Engineer: How can a small helical binder grip a site built mostly from loops, where aromatic rings sit among polar and charged groups? The target is the Mth938-like domain-containing protein from a candidate division WOR-3 bacterium.

Target sequence: MRIEKTGFGWIIIDGKRYDSDVIITTEGEIKDRYQDFSGSSHSVNREEAEKLLAGNPEVIIFGTGQSGILSLPQETKDYIRAKGVEFICQPTPIALRTFNQEKRRKSALFHLTC

Starting minibinder: PSFKERKRAFEELIEYVRERGLDDFAEKLENSEGFSPASIFEELKKEGVDTSDPYVKKLLAIIQ

Predicted starting complex, target first:
């Protein structure tokens, strides 16, 4: 799987365009973030973190938006760390490159607007 | 604003820019890799868009 490019409100993964925030599982499944999520688009709660942890990743990559506005509440950070899992938060264009370079077992959430 | 609301406001801004004959700038907004909305006000001013237009102000407030 390769993330090719991203802009405001879109991301291209393996030649396919996605027009909503995406979650990528450790198995490489690409899911619409909002299919089962109704919270703020700029925050990651424990319930979302549980979805990202489900495949036992070594690292979770958070693309925080084109301007980096998405954040993790301290409770969410503590929850992920308590599971022994690393997380990386970067503006989405930077996180794209980090994801492509990461060789460990990984999951990701990419926020595509601010 | 929700994800959908911000995305729609950005699309409306592109249409506004295109309607004023700034086709190259509209294409830039639509397709630029890693375009940060934080720079959008200065980009509009640079291209000669009237950033005092209440409609433009409304869209920018939603996008942020």
């Amino acid at each position: 799987m390769r993330i090719e490019k991203t802009g405001f409100g879109w991301i291209i993964i393996d030649g396919k365009r996605y027009d909503s925030d995406v979650i990528i599982t450790t198995e490489g499944e690409i899911k619409d973030r909002y299919q089962d999520f109704s919270g703020s688009s700029h925050s990651v709660n424990r319930e979302e973190a549980e979805k990202l942890l489900a495949g036992n990743p070594e690292v979770i990559i958070f693309g925080t938006g084109q301007s980096g506005i998405l954040s993790l509440p301290q409770e969410t950070k503590d929850y992920i760390r308590a599971k022994g899992v690393e997380f990386i938060c970067q503006p989405t264009p930077i996180a794209l490159r980090t994801f492509n370079q990461e060789k460990r077992r990984k999951s990701a959430l990419f926020h595509l607007t601010c | 604003p929700s994800f959908k609301e911000r995305k729609r406001a950005f699309e409306e801004l592109i249409e506004y820019v295109r309607e004023r004959g700034l086709d190259d700038f509209a294409e830039k907004l639509e397709n630029s890799e890693g375009f940060s909305p934080a720079s959008i006000f200065e980009e509009l001013k640079k291209e000669g868009v009237d950033t005092s237009d209440p409609y433009v102000k409304k869209l920018l407030a939603i996008i942020q």

Analyst: It has to cover nonpolar surface while giving buried polar groups new partners. All structures and binding effects here are computed rather than measured. Each variant is compared with the reference, the best design so far, and residues are the binder's unless marked as the target's.

Engineer: What do F10V, G34T and S36E do to the starting design?

Analyst: F10 in helix 1 rests on target F8. In a loop, G34 pairs backbones with target T6, and S36 hydrogen-bonds to target S67. The variant ranks far lower. No reliable pose emerges, so the responsible mutation is unclear.

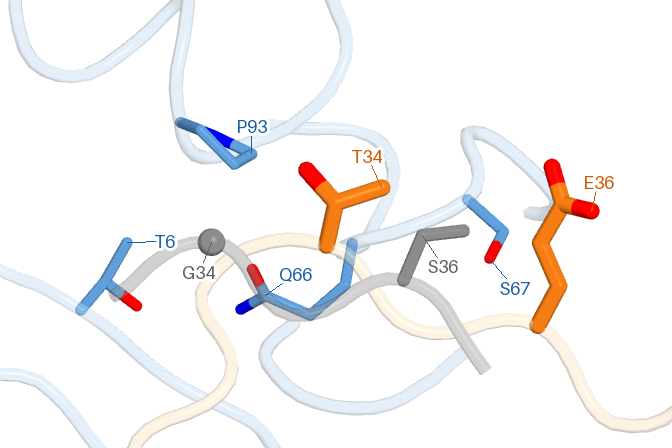
G34T and S36E near target T6, Q66, S67 and P93, with old side chains gray, new ones orange and target residues blue. Here and below, any dashes link polar atoms that lie close in one sampled model; a bond that most other predictions lack is treated as absent in the text.

Engineer: And F10V with E30W?

Analyst: F10 meets target F8, while E30 in helix 2 grazes target W10. This pair is predicted to impair binding severely, leaving the pose uncertain. Valine may cover F8 poorly, though it is never tested alone.

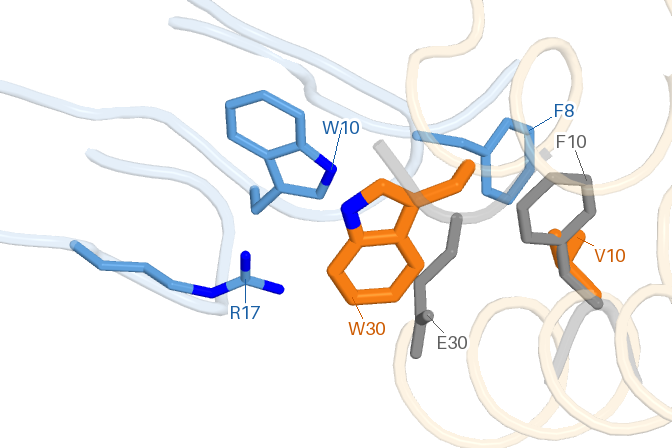
E30W and F10V beside target F8, W10 and R17.

Engineer: What about F10M and S36H?

Analyst: Again, the original residues contact target F8 and S67. The variant ranks lower, without a dependable pose. Either losing the phenyl ring or enlarging the serine could contribute.

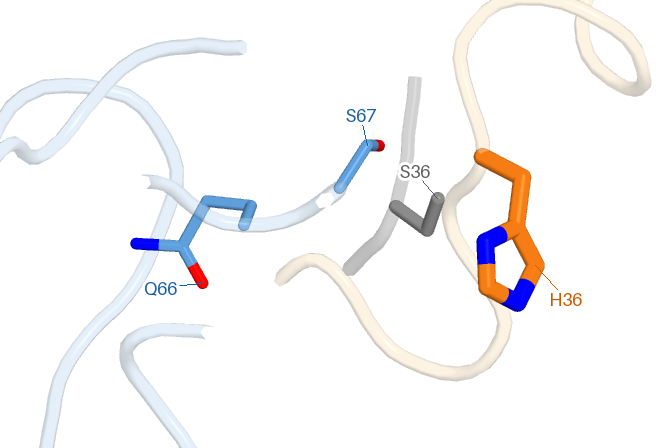
S36H beside target Q66 and S67.

Engineer: How do R6F and S32G fare?

Analyst: R6 in helix 1 hydrogen-bonds to target H42, and loop residue S32 brushes target T6, G7 and W10. The ranking falls sharply, and the docking is uncertain. Phenylalanine's side chain cannot supply that hydrogen bond, which may matter.

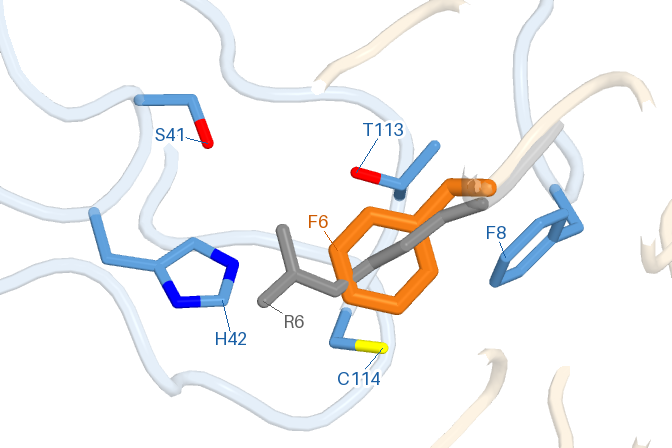
R6F, overlaid on the reference pose, near target S41, H42 and T113.

Engineer: What happens with F35M and I63M?

Analyst: Loop residue F35 skims target Q66, and I63 in helix 4 lies against target F8. The pair is predicted to improve binding and enters the reference. M63 still contacts F8, while M35 lightly reaches both F8 and Q66. E30 gains a backbone hydrogen bond to target W10, and E33 shifts from target K5 to T6 and P93, though backbone bonds to target T6 and D19 disappear. Flexible methionines may fit around F8 better, but neither earns separate credit.

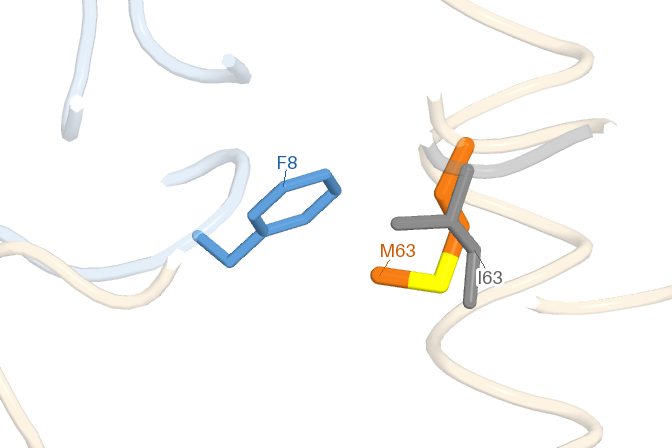
I63M beside target F8.

Engineer: From there, what of P1S and R6Q?

Analyst: The N-terminal P1 has no stable contact. R6 now hydrogen-bonds to target S41 and H42 and leans on H42 and T113. This variant ranks much lower. S1 grazes target S41 and H42, while Q6 bonds to target H42 and T113 and presses against T113 and C114. These contacts don't explain the drop.

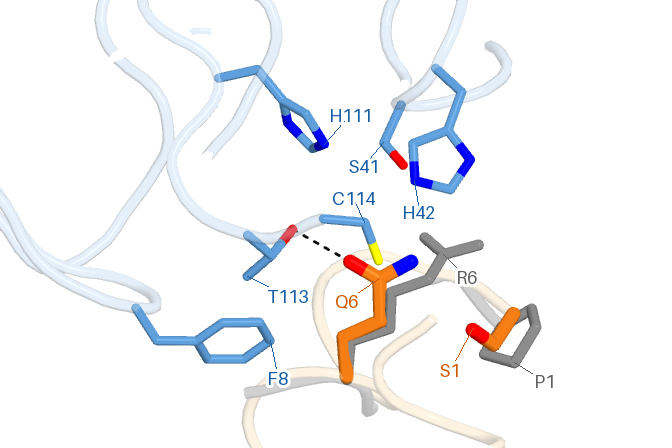
R6Q and P1S near target S41, H42, T113 and C114.

Engineer: And R6Q with S32G and S36T?

Analyst: R6 holds target S41, H42 and T113. S32 only skims target T6, G7 and F8, as S36 does target S67. The combination ranks far higher and becomes the reference. Q6 nestles against target T113 with a hydrogen bond, G32 stays in light contact, and T36 packs against target Q66 and S67. Hydrogen bonds also appear from F3's backbone to target S41, and from N31 and E30's backbone to target R17. Threonine's extra methyl and glycine's flexibility may seat the loop better, though no mutation is isolated.

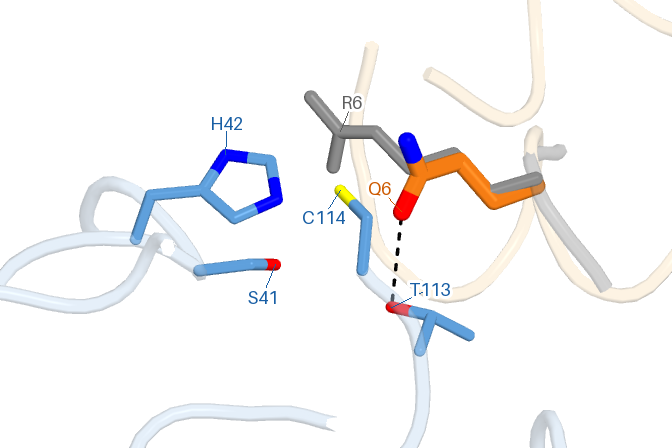
R6Q among target S41, H42, T113 and C114.

Engineer: What follows from Q6R, L22Y and G32P?

Analyst: Q6 bonds to target T113, loop residue L22 has no steady target partner, and G32 brushes target T6, G7, F8 and W10. Predicted binding is greatly impaired, with no trustworthy pose. Proline's restricted backbone might distort the loop.

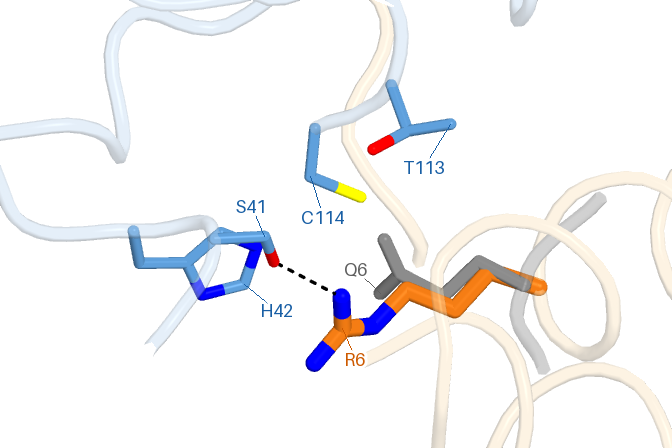
Q6R near target S41, H42, T113 and C114.

Engineer: How about S39K and K45E?

Analyst: Both positions lie in helix 3, without lasting target contacts. The ranking is essentially unchanged, so the reference stays. Neither new residue engages the target, which probably explains why the charge changes are tolerated.

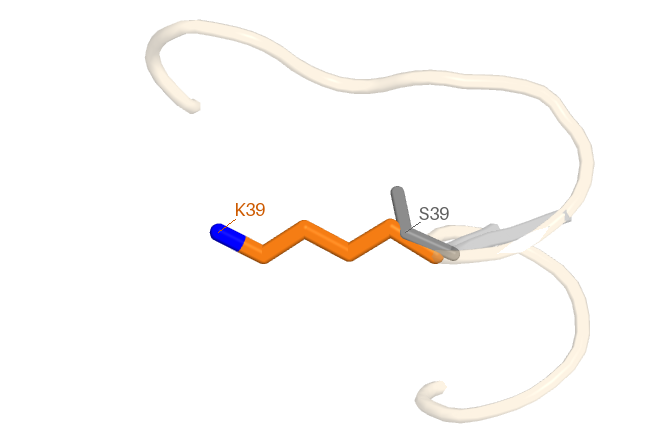
S39K, with no target residue close enough to draw.

Engineer: What do F3K, K7H and T36L do?

Analyst: In helix 1, F3 lies against target S20, D21, Y34 and T113, while K7 forms a salt bridge with target D19 and bonds to target G9's backbone. T36 meets target Q66 and S67. The variant ranks far lower and cannot be placed reliably. Removing both an aromatic ring and the salt-bridging lysine is plausibly costly.

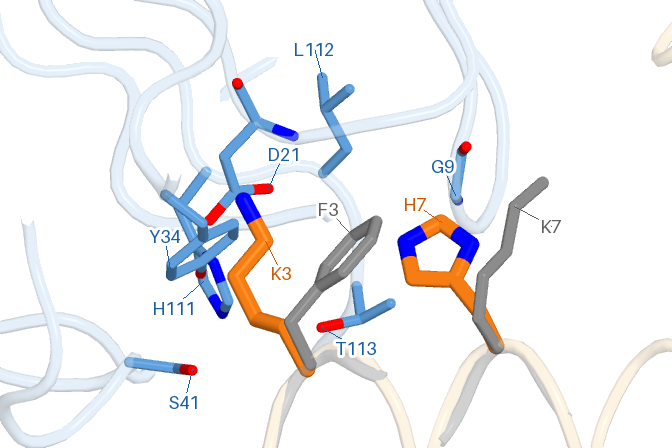
F3K and K7H, overlaid on the reference pose, near target G9, D21, Y34 and T113.

Engineer: And F10L, N31Y and E33Q?

Analyst: F10 contacts target F8, N31 in helix 2 bonds to target R17, and loop residue E33 rests on target K5. Together the mutations are predicted to impair binding strongly. Each keeps its partner, but Y31 only packs against R17, and G34 loses its backbone bond to target T6. Packing may not compensate for the lost hydrogen bonds.

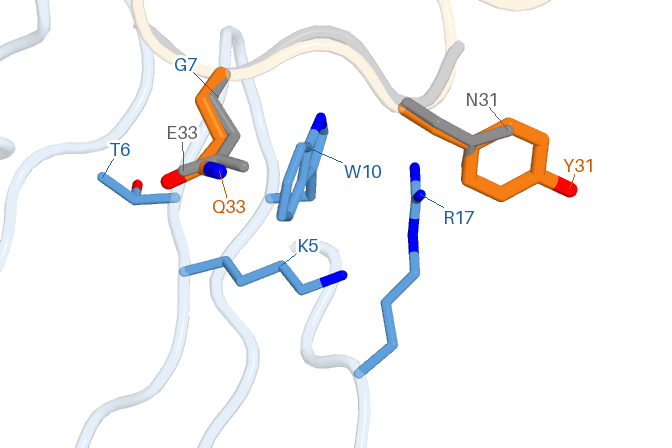
E33Q and N31Y near target K5, T6, W10 and R17.

Engineer: What about P1S with E12L?

Analyst: P1 now grazes target H42, and E12 in helix 1 makes no stable target contact. The ranking drops steeply. S1 brushes target S41 instead, and the backbone bonds from F3 to S41 and from E30 to target R17 vanish, suggesting a shift in how the binder sits.

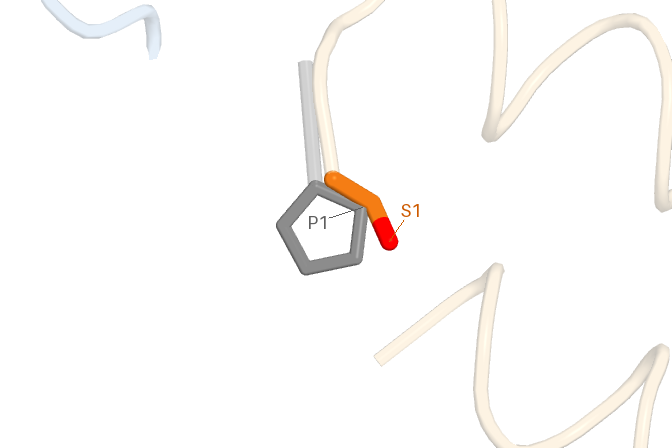
P1S, with no target residue within drawing range.

Engineer: And P1S with E27D?

Analyst: P1 skims target H42, while E27 in helix 2 has no regular target partner. This variant ranks lower. Again S1 grazes target S41, and F3 loses its bond there. P1S accompanies a decline with different partners, so proline may help shape the N-terminus.

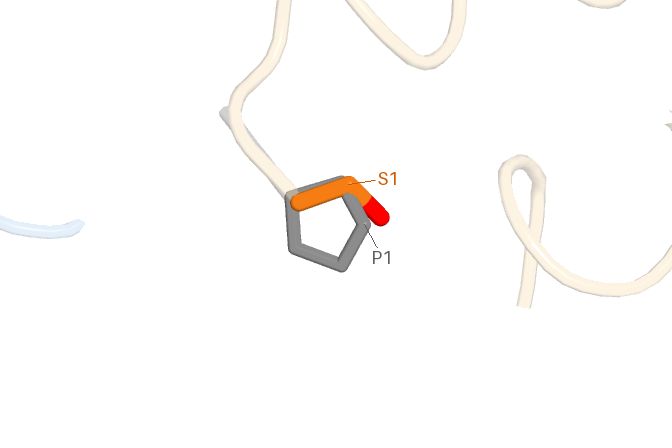
P1S, shown without target residues because none is near enough.

Engineer: How do F3Q, K7R and G32M compare?

Analyst: F3 occupies the patch around target Y34, K7 pairs with target D19, and G32 lightly meets target T6, G7, F8 and W10. The model predicts a large impairment of binding and offers no firm pose. Arginine keeps the positive charge, but that seems insufficient when the ring and the glycine are also replaced.

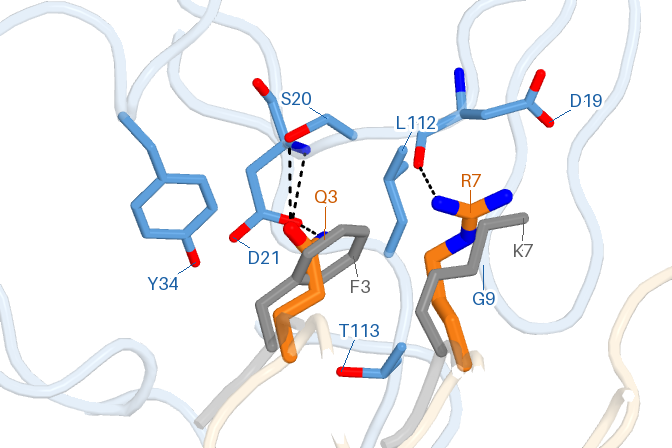
F3Q and K7R near target G9, D19, Y34 and T113.

Engineer: What of F3W, Q6R and E33M?

Analyst: F3 and Q6 both contact target T113, and E33 meets target K5. The result ranks far below the reference, with its placement unresolved. Larger side chains on neighboring helical turns might crowd T113, although E33M could also contribute.

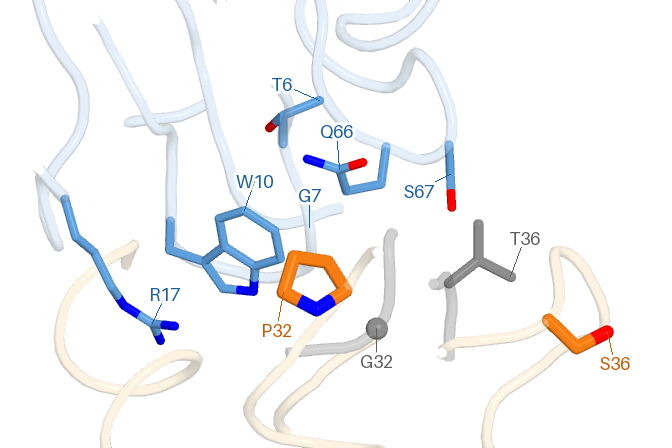
G32P and T36S, overlaid on the reference pose, near target T6, W10, Q66 and S67.

Engineer: Taking those two combinations separately, how do G32P, T36S and S52N fare?

Analyst: G32 skims the target around G7, T36 lies against target Q66 and S67, and loop residue S52 has no steady target contact. This variant ranks much lower, with no convincing pose. Stiffening the loop or removing threonine's methyl could be responsible. Like the combination of F3W, Q6R and E33M, it leaves the reference in place.

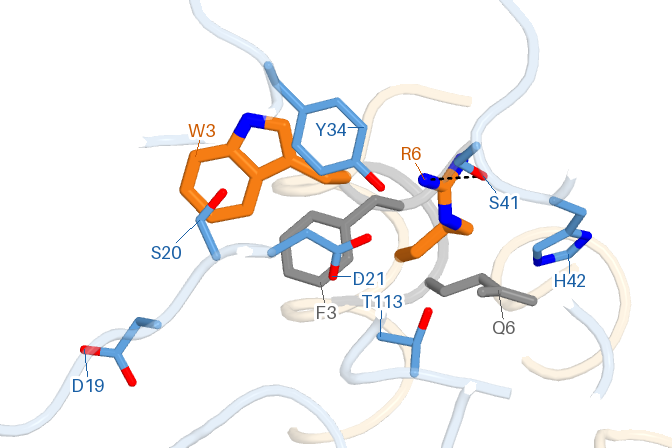
F3W and Q6R near target D21, Y34, H42 and T113.

Engineer: What happens with Q6A and T36P?

Analyst: Q6 hydrogen-bonds to target T113, and T36 contacts target Q66 and S67. The pair is predicted to impair binding greatly. A6 touches target F8 and T113 without that bond, and P36 retains only Q66. Backbone bonds to target D19 and F8 appear, while those from F3 to target S41 and from E30 to target R17 disappear. The lost contacts probably outweigh the gains.

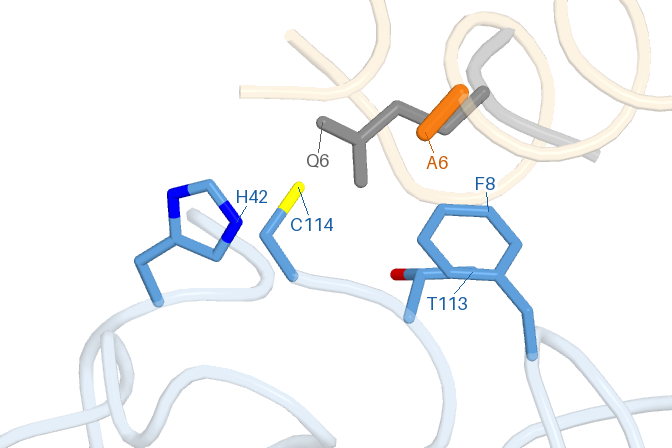
Q6A near target F8, H42, T113 and C114.

Engineer: Which design ranks highest overall?

Analyst: The one carrying R6Q, S32G, F35M, S36T and I63M. It ranks far above the start, and its interface is confidently predicted.

Final sequence: PSFKEQKRAFEELIEYVRERGLDDFAEKLENGEGMTPASIFEELKKEGVDTSDPYVKKLLAIMQ

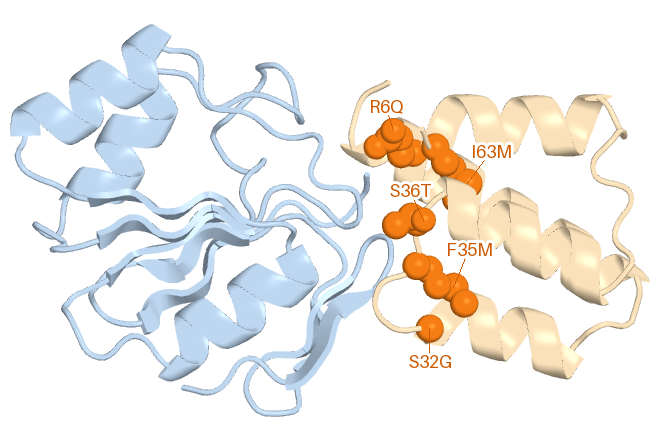
The final complex, with the target pale blue, the binder pale orange and side chains that differ from the start as orange spheres.

Engineer: So what does this target want from a binder?

Analyst: The predictions favor nonpolar residues around target F8, supplied by F10, P37 and M63. On helix 1, they favor phenylalanine at position 3 against target Y34 and T113, glutamine at 6 bonding to T113, and lysine at 7 pairing with target D19. The N31 side chain and E30 backbone engage target R17, G34 pairs backbones with target T6, and the preferred loop combines flexible G32 with compact T36 against target Q66 and S67.

Because the mutations come in groups, these individual preferences are inferences. With that caution, the predictions argue against replacing P1, F3 or F10, putting proline at 32 or 36, or trading the hydrogen bonds at 6 and 31 for packing alone.